A helical minibinder against a putative transcriptional regulator from Bacillota

A glycine lies at the middle of the binding site on this putative transcriptional regulator from Bacillota. It sits in a helix, with leucines and an alanine close by and charged residues farther out.

Target sequence: MDTQMKKGILEMCILYRLKDKELYGYELMKSIRQVFPDVYEGSIYTILRRLNATGHTQITPKKSVTGPDRKYYSLTPAGLEYLGQMLAEWKEILDSVSALGIQI

Starting minibinder, 90 residues: NRPPTPREVRREIDRAAFVFGEVVRHGTAAALQRDKALVGRYLAILRAVVRDPEIRRLVAELERRLAEPDLDSRAFIRLLRELVRLLRAA

None of these binders has been made or assayed, and all structures and binding outcomes are computed.

The glycine is the target's Gly84. Binder helix 1 runs across it, from the target's Ser96 at one end to its Lys19 and Asp20 at the other, while helix 2 meets target Pro77 and Glu81. Every change is to the binder. Each mutant is built on and compared with the baseline, the best design so far.

The first mutant is p.Arg34Lys, in helix 2, where the arginine rests against target Pro77. The predicted effect on target engagement is negligible, and the baseline stays. Lys34 keeps the proline contact and hydrogen bonds to the backbone of target Leu75. One long, positive side chain seems to serve about as well as the other.

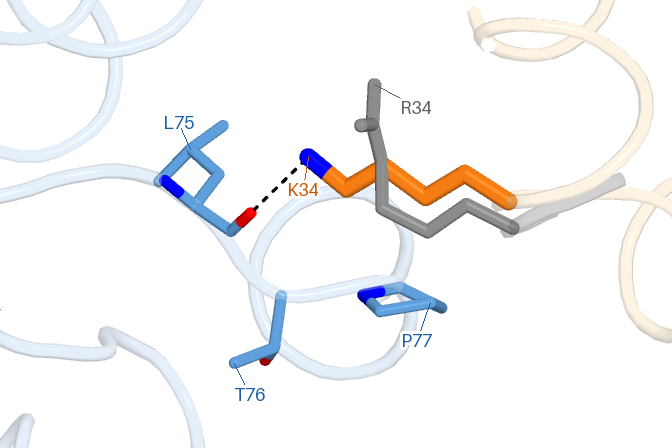
Close-up of p.Arg34Lys, with the old side chain gray, the new one orange, and target Leu75, Thr76 and Pro77 blue. Throughout, dashed lines are the polar contacts of just the one model drawn; the description keeps to bonds found in a majority of the models.

In p.Arg11Leu/p.Arg25Ala, both changes fall in helix 1. Arg11 forms a salt bridge with target Glu92, while Arg25 pairs with target Asp20 and hydrogen bonds to the neighboring Lys19 backbone. Against the baseline, predicted binding is far weaker. The mutant has no reliable modelled placement. Losing charge pairs at both ends of the helix may be responsible, but the changes cannot be separated.

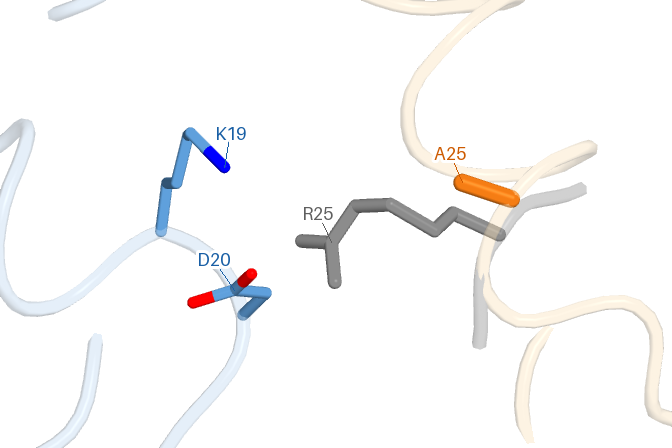
The p.Arg25Ala change beside target Lys19 and Asp20.

The p.Arg11Ile/p.Phe18Trp mutant replaces the partner of target Glu92 along with the helix 1 ring that lies against target Lys19, Leu80, Leu83, Gly84 and Leu87. It appears to impair predicted binding severely. How it would sit on the target is uncertain, so no contacts explain the result or single out either change.

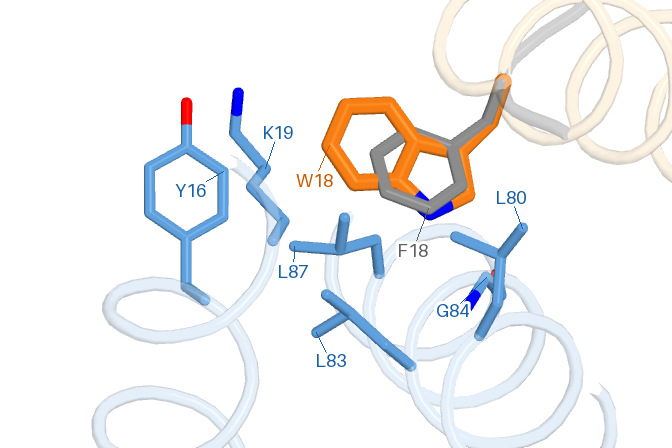
The p.Phe18Trp change, laid onto the earlier design's pose, with target Tyr16, Lys19, Leu80, Leu83, Gly84 and Leu87.

The p.Glu22His change alters a helix 1 glutamate that touches target Leu80 and pairs with target Lys19, close to the like charge of Asp20. With histidine in place, predicted binding is stronger, and this becomes the baseline. His22 keeps the Leu80 contact and hydrogen bonds to the Lys19 backbone. Binder Arg25 and His26 give up their bonds to that backbone, Arg25 no longer lies snugly against Asp20, and binder Arg34 gains a bond to the target's Leu75 backbone. Removing a negative charge beside Asp20 plausibly outweighs the lost salt bridge.

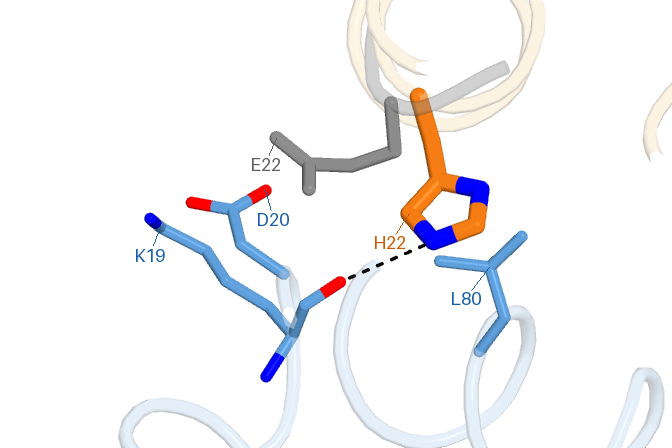
The p.Glu22His change with target Lys19, Asp20 and Leu80.

Next is p.Asp35Asn, at a helix 2 position that only grazes target Pro77 and Leu80. Computed target engagement improves, and the change is carried forward. Asn35 is just as peripheral, and binder Arg34 loses its bond to target Leu75, so the contacts do not explain the gain. Shedding negative charge in the region of target Glu81 is one possibility.

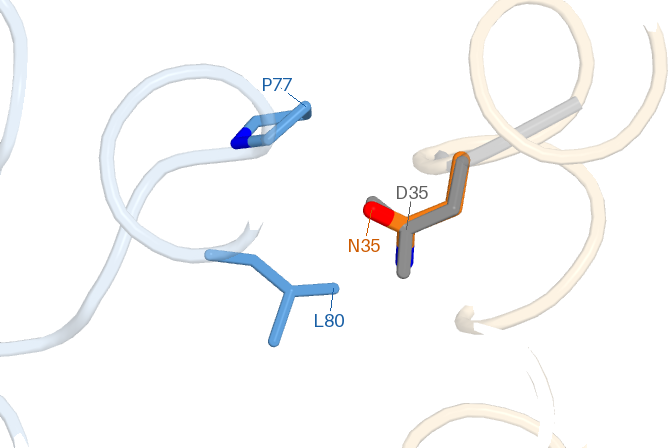
The p.Asp35Asn change near target Pro77 and Leu80.

The p.Arg34Phe mutant puts a ring in place of the arginine lying on target Pro77. Relative to the baseline, modelled binding is weaker. Phe34 touches target Thr76 as well as Pro77, so added contact is not enough. This edge of the site may prefer a flexible, positive side chain.

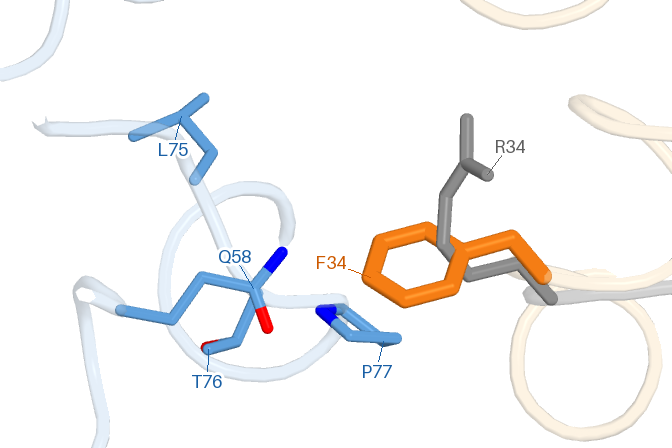
The p.Arg34Phe change with target Gln58, Leu75, Thr76 and Pro77.

In p.Phe18Trp/p.His26Phe, the old helix 1 residues cover the leucines around target Gly84 and touch target Asp20, respectively. The pair appears to impair predicted binding. Trp18 covers the same patch and hydrogen bonds to the target's Leu80 backbone, and Phe26 stays against Asp20. Binder Leu38 gains contact with target Pro77, while binder Arg15 leaves target Gln85. The larger ring may shift the helix, or phenylalanine may be a poor neighbor for aspartate; neither effect is isolated.

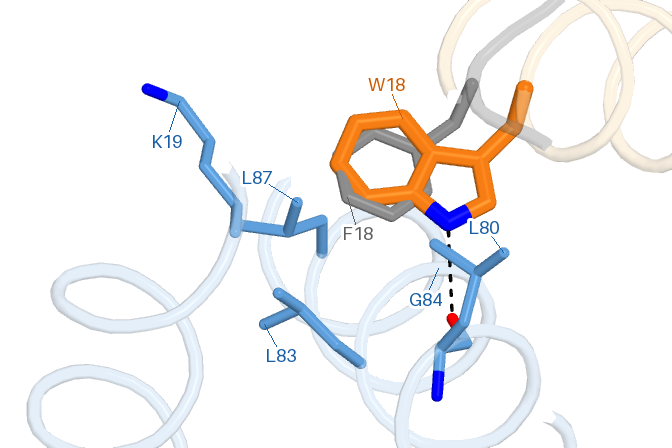
The p.Phe18Trp change among target Lys19, Leu80, Leu83, Gly84 and Leu87.

The p.Arg11Pro/p.Phe18Tyr mutant alters the arginine paired with target Glu92 and the ring over target Gly84. With both changes in place, binding is expected to be far weaker than the baseline's. No dependable bound arrangement emerges. Proline can disrupt a helix and a tyrosine hydroxyl is costly to bury among leucines, so either could contribute.

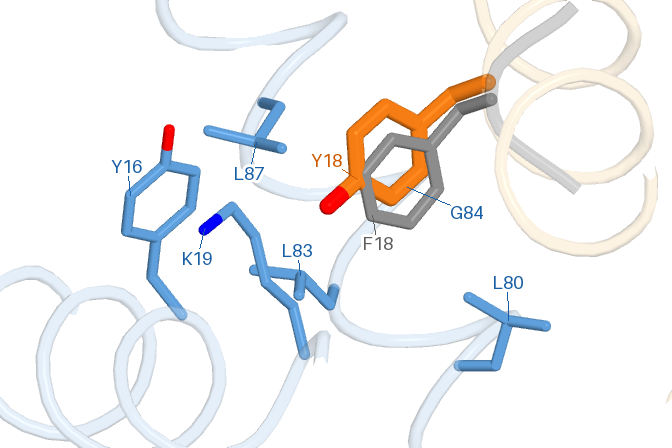
The p.Phe18Tyr change with target Tyr16, Lys19, Leu80, Leu83, Gly84 and Leu87.

In p.Arg15Thr/p.Arg34Lys, the helix 1 arginine lies against target Gln85 and the helix 2 arginine against target Pro77. The predicted effect on engagement is a large improvement, and both changes join the baseline. Thr15 contacts target Gly84 as well as Gln85, Lys34 adds a bond to the target's Leu75 backbone, and binder Leu38 reaches Pro77. The lysine alone makes little difference in the starting design, which points toward threonine, although the background differs. A short side chain facing glycine probably lets the helices fit more closely.

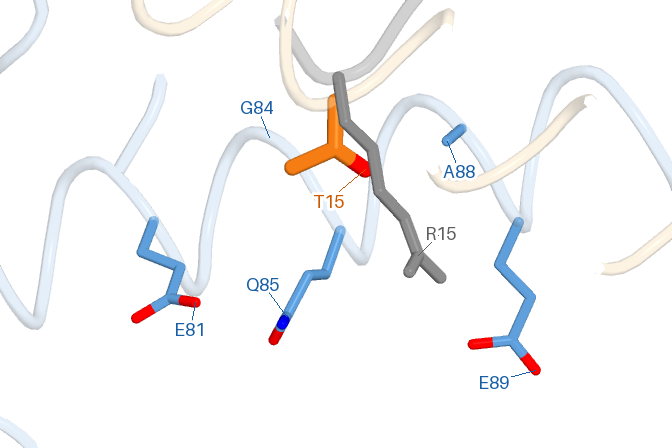
The p.Arg15Thr change with target Glu81, Gly84, Gln85, Ala88 and Glu89.

The p.His26Arg change replaces the histidine that leans on target Asp20. Against the baseline, predicted binding is about equivalent, and histidine stays. Arg26 only brushes the aspartate and forms no salt bridge, which may be why the opposite charge brings no benefit.

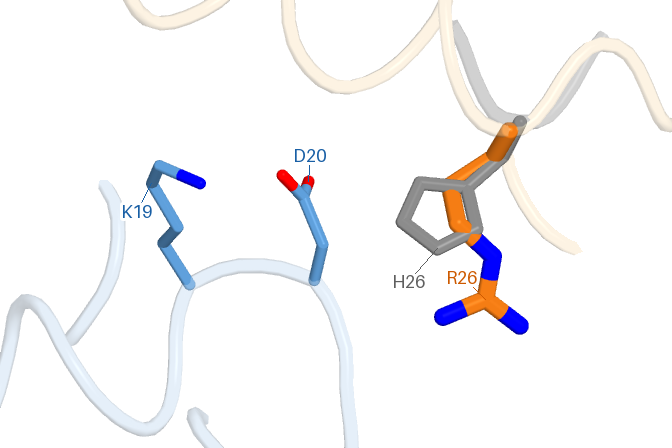
The p.His26Arg change beside target Lys19 and Asp20.

The p.Arg11Asp/p.Arg25Asp mutant reverses the charges paired with target Glu92 and Asp20. It appears to impair modelled binding greatly. Binder Asp11 sits near the like charge of Glu92, and binder Asp25 finds no lasting partner. Exchanging attraction for repulsion is the likely cause, with each position's share unknown.

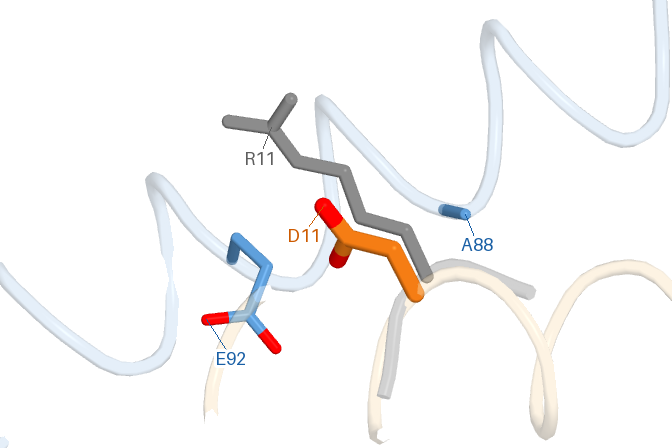
The p.Arg11Asp change with target Ala88 and Glu92.

In p.Lys34Glu/p.Leu38Ala, both on helix 2, the lysine meets the target's Leu75 backbone and Pro77, and the leucine nestles against target Pro77, Leu80 and Glu81. With these changes in place, predicted binding is far weaker. Glu34 only skims target Gln58 and Pro77, and Ala38 hardly reaches Glu81. Helix 2 seems to lose much of its hold, despite a new hydrogen bond elsewhere from binder His26 to target Asp20.

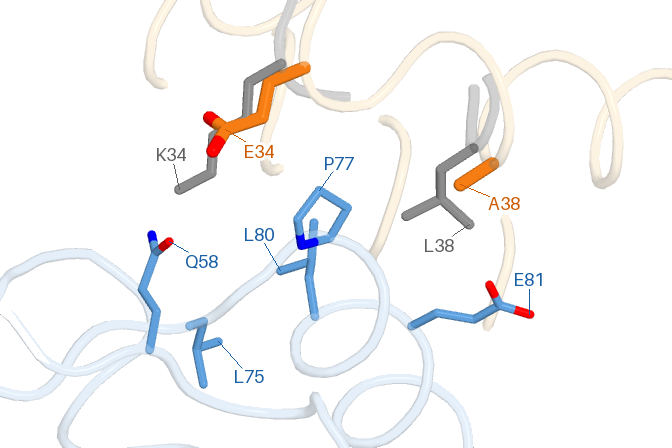
The p.Lys34Glu/p.Leu38Ala changes with target Gln58, Leu75, Pro77, Leu80 and Glu81.

The p.Leu38Glu mutant changes only the leucine touching target Pro77, Leu80 and Glu81. Computed engagement is sharply reduced. Glu38 still meets Pro77, but loses Leu80 and brings its charge close to Glu81. Lost hydrophobic packing and repulsion probably act together.

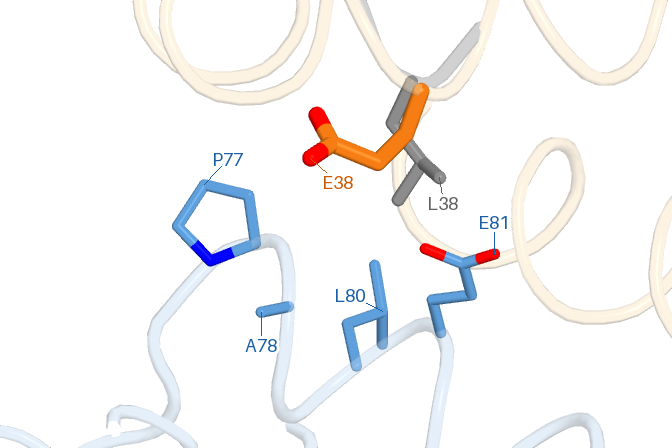
The p.Leu38Glu change with target Pro77, Ala78, Leu80 and Glu81.

The p.Thr15Tyr change puts an aromatic ring where threonine meets target Gly84 and Gln85. Compared with the baseline, predicted binding is far weaker. Tyr15 lies on target Gln85 and Ala88 but leaves the glycine, and binder Arg7 loses its packing against target Glu92. The ring may hold the helices apart.

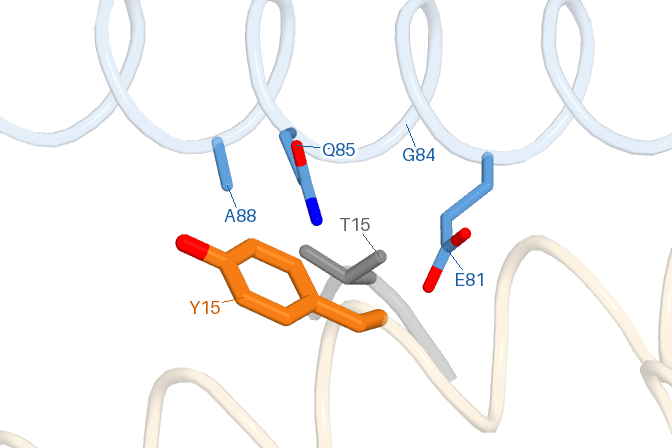
The p.Thr15Tyr change with target Glu81, Gly84, Gln85 and Ala88.

In p.Phe18Val, a small branched residue replaces the ring spanning target Leu80, Leu83, Gly84 and Leu87. The change appears to impair predicted binding. Val18 retains Gly84 and Leu87 but misses Leu80 and Leu83, suggesting that it is too short to cover this hydrophobic patch.

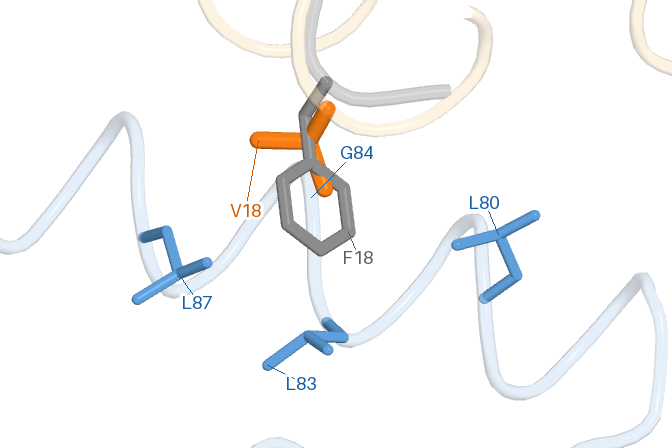
The p.Phe18Val change with target Leu80, Leu83, Gly84 and Leu87.

The p.Thr15Trp mutant returns to the threonine facing target Gly84 and Gln85. With tryptophan in place, binding is predicted to be far weaker. There is no trustworthy placement from which to read contacts, but crowding would agree with the results for tyrosine and arginine here.

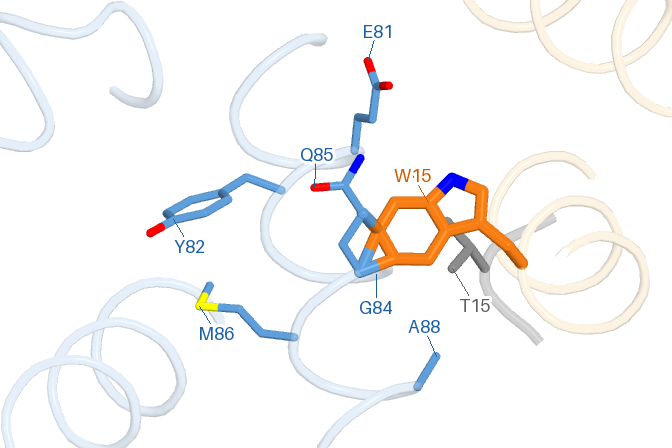
The p.Thr15Trp change with target Glu81, Tyr82, Gly84, Gln85, Met86 and Ala88.

The p.Arg11Gln change swaps the salt bridge partner of target Glu92 for a neutral, polar residue. Predicted engagement is comparable to the baseline's, and arginine stays. Gln11 rests against target Ala88 and Glu92. The salt bridge thus looks replaceable, so its loss alone is unlikely to explain the double mutants involving this position.

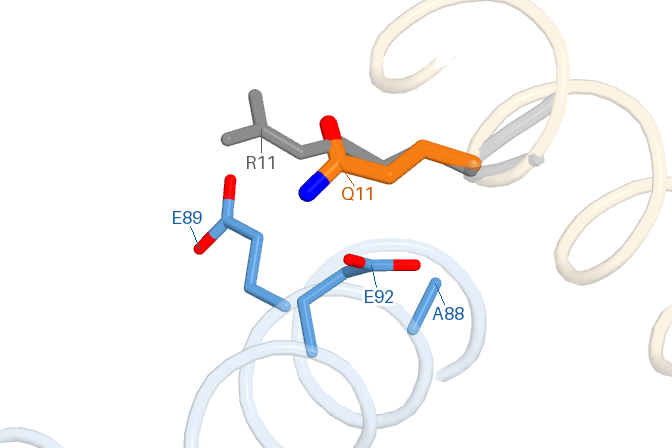
The p.Arg11Gln change with target Ala88, Glu89 and Glu92.

In p.Leu38Glu/p.Arg41Gln, the leucine contacts target Pro77, Leu80 and Glu81, and the arginine, a turn along helix 2, forms a salt bridge with Glu81. Against the baseline, modelled binding is far weaker. Glu38 touches Pro77 and again approaches the like charge of Glu81, to which Gln41 offers a hydrogen bond. Binder His26 loses target Asp20, and binder Lys34 loses its bond to target Leu75. Since p.Leu38Glu alone gives a large predicted loss, the glutamine's effect is unclear.

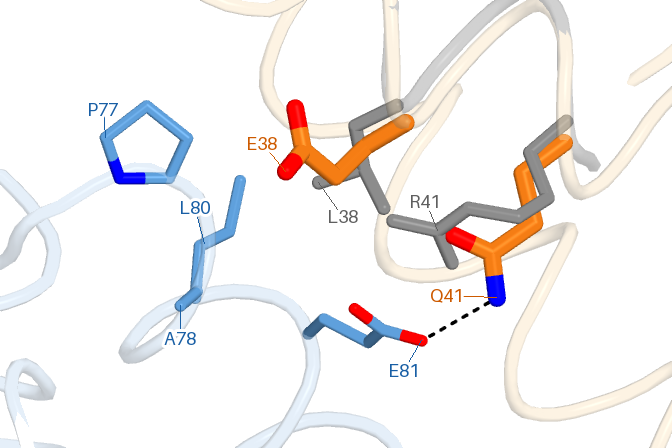
The p.Leu38Glu/p.Arg41Gln changes with target Pro77, Ala78, Leu80 and Glu81.

The best design in the series carries p.Arg15Thr/p.Glu22His/p.Arg34Lys/p.Asp35Asn. It ranks far above the start in predicted binding, and its interface is modelled with confidence.

Final sequence: NRPPTPREVRREIDTAAFVFGHVVRHGTAAALQKNKALVGRYLAILRAVVRDPEIRRLVAELERRLAEPDLDSRAFIRLLRELVRLLRAA

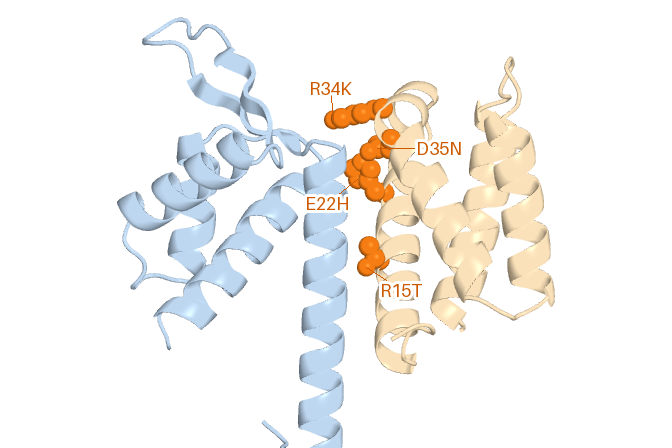
The whole final complex, with the target pale blue, the binder pale orange, and side chains that differ from the start as orange spheres.

The predictions favor a close fit around the target's Gly84 and its neighboring leucines. On the binder, that means a compact residue such as threonine at 15, phenylalanine at 18 to span the leucines, and leucine at 38 against target Pro77, Leu80 and Glu81. Around this core, they favor histidine at binder position 22 and asparagine at 35 over the original acids, and lysine or arginine at 34. Binder Arg25 and Arg41 pair with target Asp20 and Glu81, though neither is changed alone. Binder position 11 accepts glutamine, and 26 accepts arginine.

The predictions disfavor large rings at binder position 15, valine at 18, phenylalanine at 34 and an acid at 38. Acids at 11 and 25, hydrophobic residues or proline at 11, and larger rings at 18 also look best avoided, although that evidence comes only from combined changes.